# Mutations at the interface of a nanobody designed against cytidine deaminase

The target is cytidine deaminase from Oscillospiraceae: MTRQEKERLVQAAREARSRCYAPYSHFAVGAAVQGESGNIYTGCNIECASFSATCCAERVAVYHAVMAGEKCLSAVAVAGGAQGDPVRGRTAPCGICRQVLSEFAASDMTVLMAVSEDAYEEVSLGSLLPMSFGPKDLQDTNDM

The starting nanobody, numbered sequentially rather than by an antibody scheme, is: EVQLVESGGGLVQAGGSLRLSCVASGITLEDNILAWYRQPPGNERDWVATIAGEATAYADSVKGRFTVSRDNAKNTLYLQMNSLEPEDTATYYCWDYDGGIWGQGTLVTVSS

All structures and effects on binding described here are computed predictions, presumably reasonable but not measured.

1. The first variant changes G to R at position 100 in the binder's CDR3, where the glycine only grazes target F51. The mutation is disfavored by the calculation, and the starting design remains the parent sequence. The variant cannot be placed on the target with confidence, so contacts offer no explanation, although a long, charged side chain may fit poorly beside an aromatic ring.

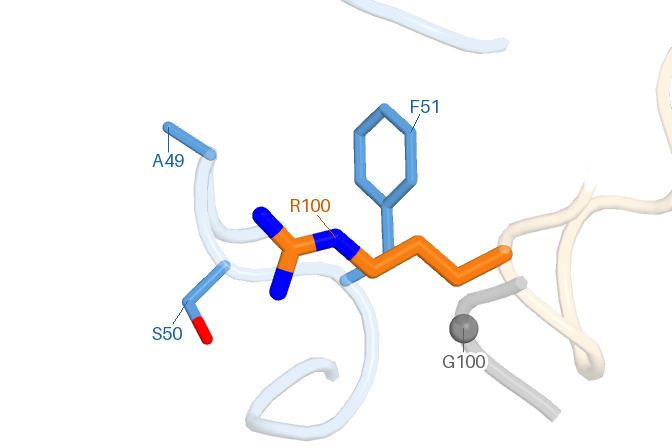
G to R at position 100, with the old side chain in gray, the new one in orange, and target A49, S50 and F51 in blue. In every panel, a dashed line is a polar contact in that particular model; the description keeps to bonds found in a majority of the models.

2. In CDR2, T to N at position 56 replaces a residue in marginal contact with target F27 and A82. The variant ranks level with the parent sequence and is not kept. N56 still brushes F27 but no longer reaches A82, suggesting that this faint contact matters little.

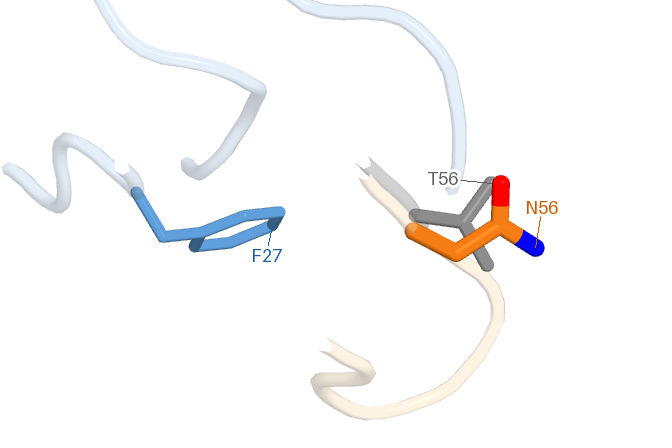
T to N at position 56, shown with target F27.

3. The mutation W to I at position 95 removes a CDR3 ring that rests against target Y24. It is predicted to be tolerated, without gain, and W95 stays. I95 lies against target F51 instead, while binder Y97 takes up contact with Y24, an exchange that may compensate for the missing ring.

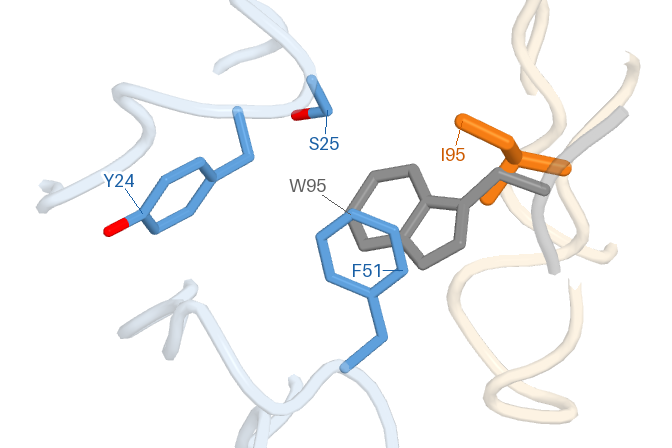
W to I at position 95, shown with target Y24, S25 and F51.

4. G to D at position 53 adds a side chain where CDR2 only skims target R90. This is predicted to boost binding, and the variant becomes the parent sequence. D53 sits against target R90, T91 and A92, forming a salt bridge with R90 and a hydrogen bond to the A92 backbone. Binder A55 also gains a backbone hydrogen bond with R90, although binder D31 loses contact with A92. The short carboxylate probably suits a loop that offers both a positive charge and an accessible backbone.

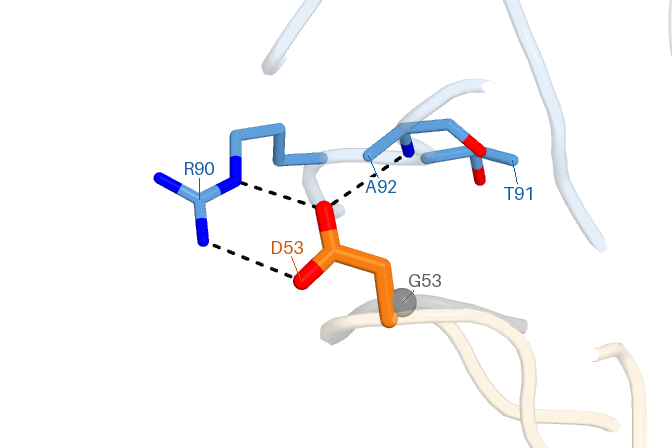
G to D at position 53, shown with target R90, T91 and A92.

5. E to L at position 54 alters the neighboring CDR2 residue, which now engages target R90 through packing, a salt bridge and a backbone hydrogen bond. The predicted effect is neutral, and E54 is retained. L54 gives up the salt bridge but preserves the rest. Elsewhere, binder Y97 gains a hydrogen bond to target E47, and binder W95 loses contact with target S25. The charge at position 54 appears dispensable.

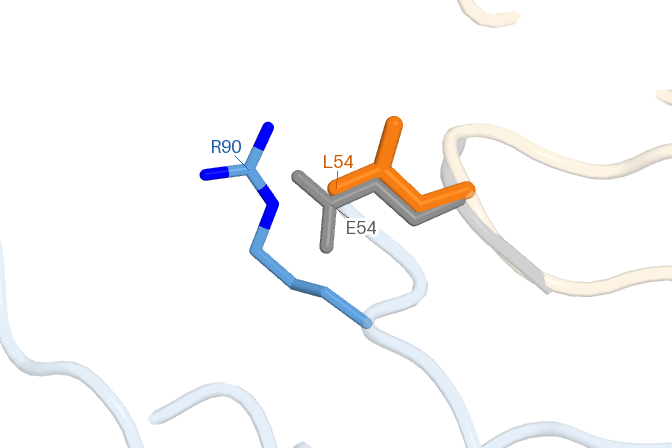
E to L at position 54, shown with target R90.

6. A to V at position 52 enlarges a CDR2 residue lying against target F27. The ranking hardly moves, so the parent sequence stands. V52 meets the same ring, while binder Y97 gains a hydrogen bond to target T54 and binder W95 and D98 lose their respective contacts with target S25 and C94. Alanine seems to supply enough nonpolar surface here.

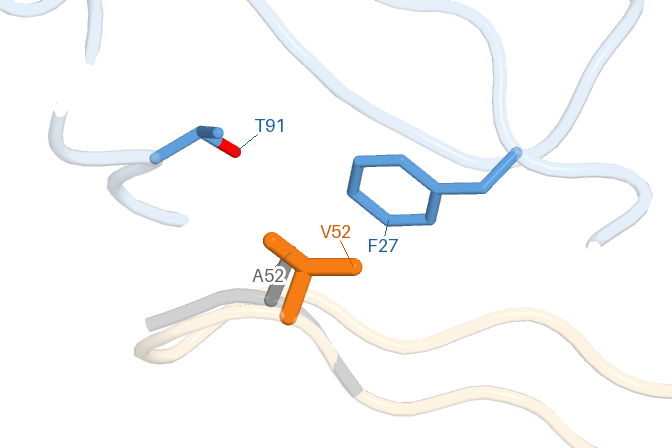
A to V at position 52, shown with target F27 and T91.

7. D to S at position 53 replaces the aspartate that lies along target R90 to A92, pairing with the arginine and bonding to the A92 backbone. The variant ranks lower and is set aside. S53 keeps that hydrogen bond and the T91 contact, and binder A57 gains contact with target F27, but the salt bridge and the packing against R90 and A92 disappear. The hydrogen bond alone therefore seems insufficient to match aspartate.

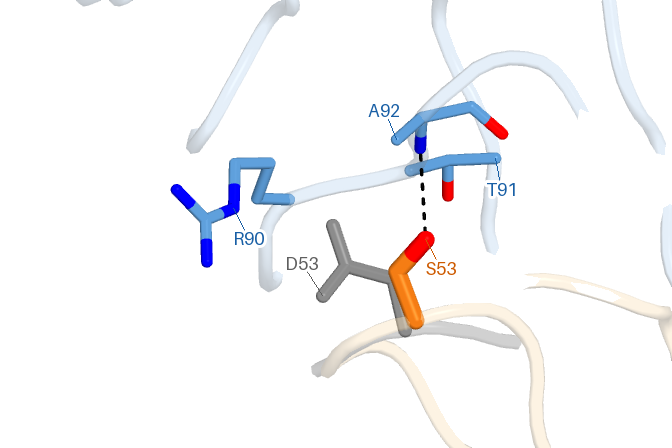
D to S at position 53, shown with target R90, T91 and A92.

8. G to V at position 100 puts a branched, nonpolar side chain on the CDR3 residue that grazes target F51. The calculation shows no clear preference, and glycine stays. V100 finds no consistent partner on the target, and binder D98 loses contact with target C94, so the added bulk appears to go unused.

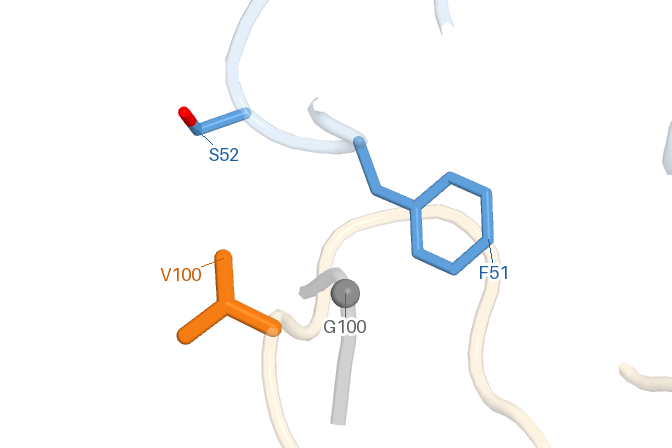
G to V at position 100, shown with target F51 and S52.

9. T to F at position 56 introduces an aromatic ring where CDR2 lightly touches target F27 and A82. The mutation is predicted to be advantageous and joins D53 in the parent sequence. F56 touches the same residues just as lightly, so the contacts do not explain the gain. An effect on the conformation of CDR2 is conceivable, but remains conjecture.

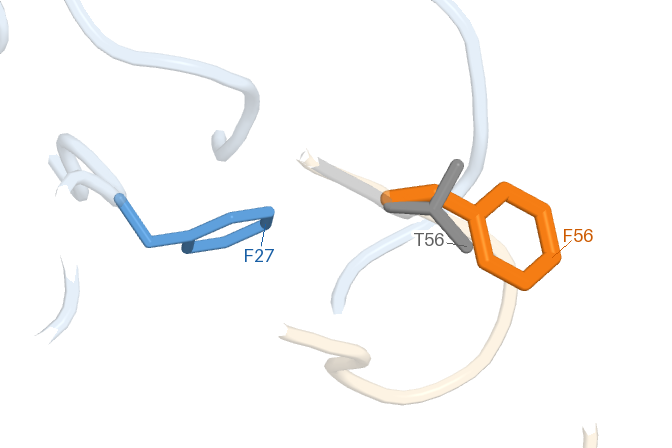
T to F at position 56, shown with target F27.

10. D to Y at position 53 substitutes a large, neutral ring for the carboxylate that bonds to target R90 and the A92 backbone. It is predicted to be severely damaging, and D53 is kept. Y53 still lies against target R90, T91 and A92, but makes neither the salt bridge nor the hydrogen bond. Together with the serine variant, this suggests that the site rewards a compact negative group, and that covering the same surface is no substitute.

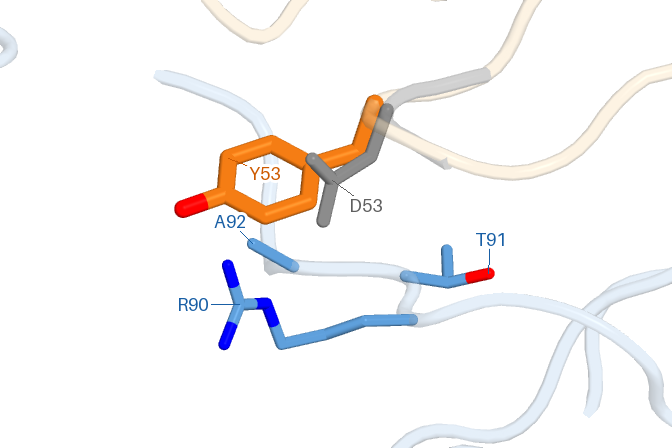
D to Y at position 53, shown with target R90, T91 and A92.

11. In CDR1, N to D at position 32 adds a charge to a residue with no persistent target contact. The variant ranks about the same and is not carried forward. D32 likewise has no stable partner, which probably accounts for the result. Elsewhere, binder D98 gains contact with target I96, while binder E54 comes close to the like charge of target E121.

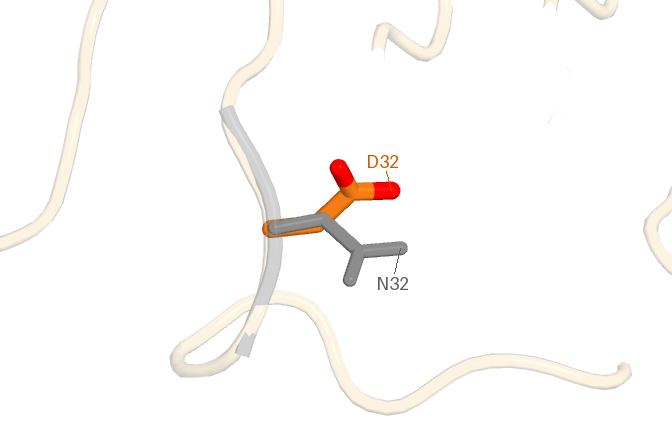
N to D at position 32, with no target residue near enough to be drawn.

12. A to P at position 55 changes a CDR2 residue that nestles against target F27 and G89 and shares a backbone hydrogen bond with target R90. This is predicted to diminish binding sharply, and the mutation is discarded. No reliable arrangement of the complex emerges, so the cause can only be inferred. Proline lacks an amide hydrogen and restricts backbone geometry, and either property could disrupt the pairing with R90.

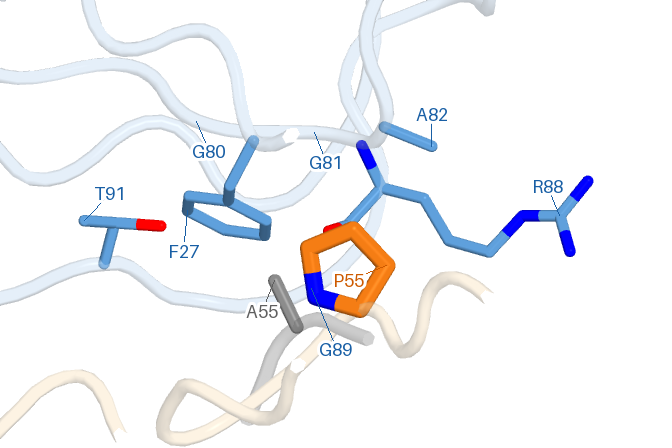
A to P at position 55, shown with target residues including F27, A82, G89 and T91.

13. Y to L at position 97 trims a CDR3 side chain that now contacts target S25, E47 and T54. The variant ranks higher and becomes the parent sequence. L97 keeps E47 and T54 but leaves S25. In CDR1, binder E30 gains a salt bridge with target R98, and binder D31 recovers its contact with target A92. The smaller residue may let the nanobody settle differently, so that the benefit arises away from the mutation itself.

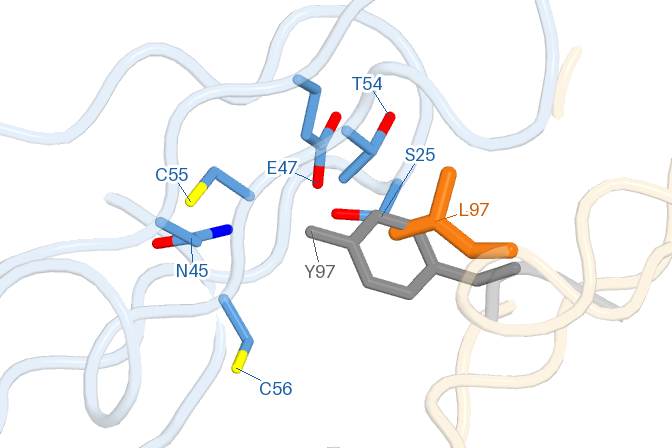
Y to L at position 97, shown with target residues including S25, E47 and T54.

14. E to L at position 54 recurs, now alongside F56 and L97, with the glutamate still packed, salt-bridged and backbone-bonded to target R90. The mutation is predicted to be tolerated but brings no advantage, and is not adopted. L54 again loses only the salt bridge, supporting the inference that this charge contributes little.

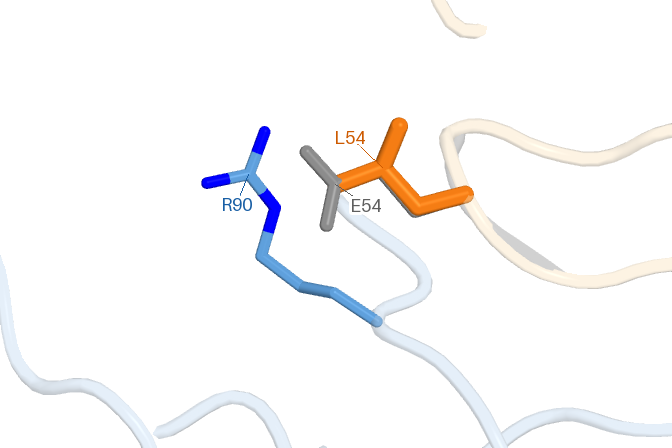
E to L at position 54, drawn with target R90.

15. G to A at position 100 adds a methyl group where CDR3 just brushes target F51. The predicted effect is negligible, and the parent sequence is unchanged. A100 makes fuller contact with F51, but such a small addition is apparently not enough to shift the ranking.

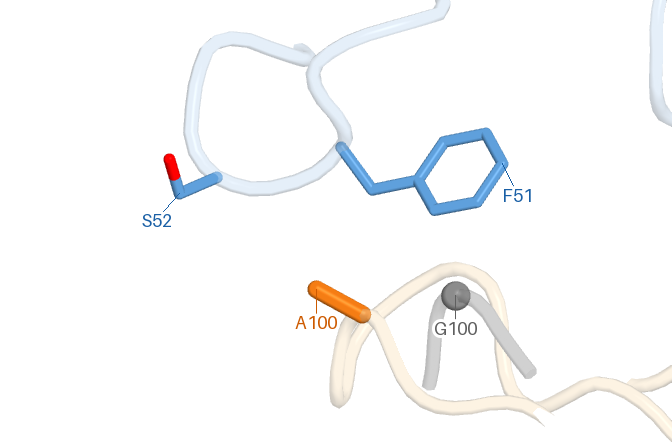
G to A at position 100, shown with target F51 and S52.

The best design overall carries G to D at position 53, T to F at position 56 and Y to L at position 97: EVQLVESGGGLVQAGGSLRLSCVASGITLEDNILAWYRQPPGNERDWVATIADEAFAYADSVKGRFTVSRDNAKNTLYLQMNSLEPEDTATYYCWDLDGGIWGQGTLVTVSS

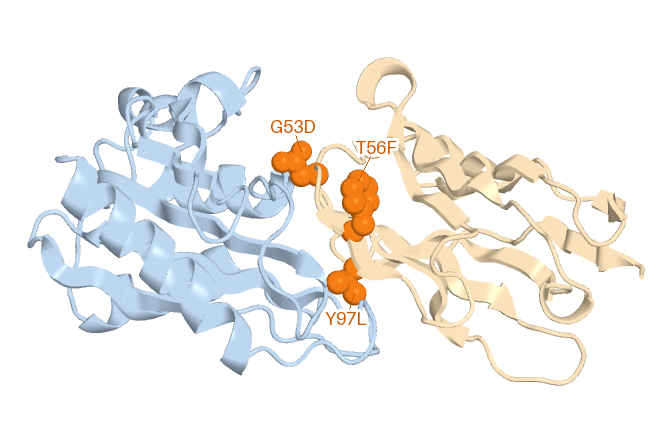
The final complex, with the target in pale blue, the binder in pale orange, and side chains that differ from the start as orange spheres.

This design ranks far higher than the starting nanobody, although its predicted interface is only moderately confident. CDR2 lies against target F27, A82 and the loop from G89 to A92, while the acidic E30 and D31 of CDR1 pair with target R98. Binder Y37, W47 and T50 hydrogen-bond to the target backbone at Y24 and S25, and CDR3 contacts target Y24, E47, T54 and C94. Binder positions 30, 31, 37, 47 and 50 are never varied, so their importance rests on modelled contacts alone.

The predictions favor a short, acidic side chain at binder position 53, able to reach both target R90 and the A92 backbone, and an alanine at 55 whose backbone can pair with R90. They prefer leucine to tyrosine at 97 and, for reasons the contacts leave open, phenylalanine at 56. Positions 32, 52, 54 and 95 accept the substitutions tried without benefit, as position 100 does alanine and valine. The predictions argue against serine at 53 and arginine at 100, and most strongly against tyrosine at 53 and proline at 55.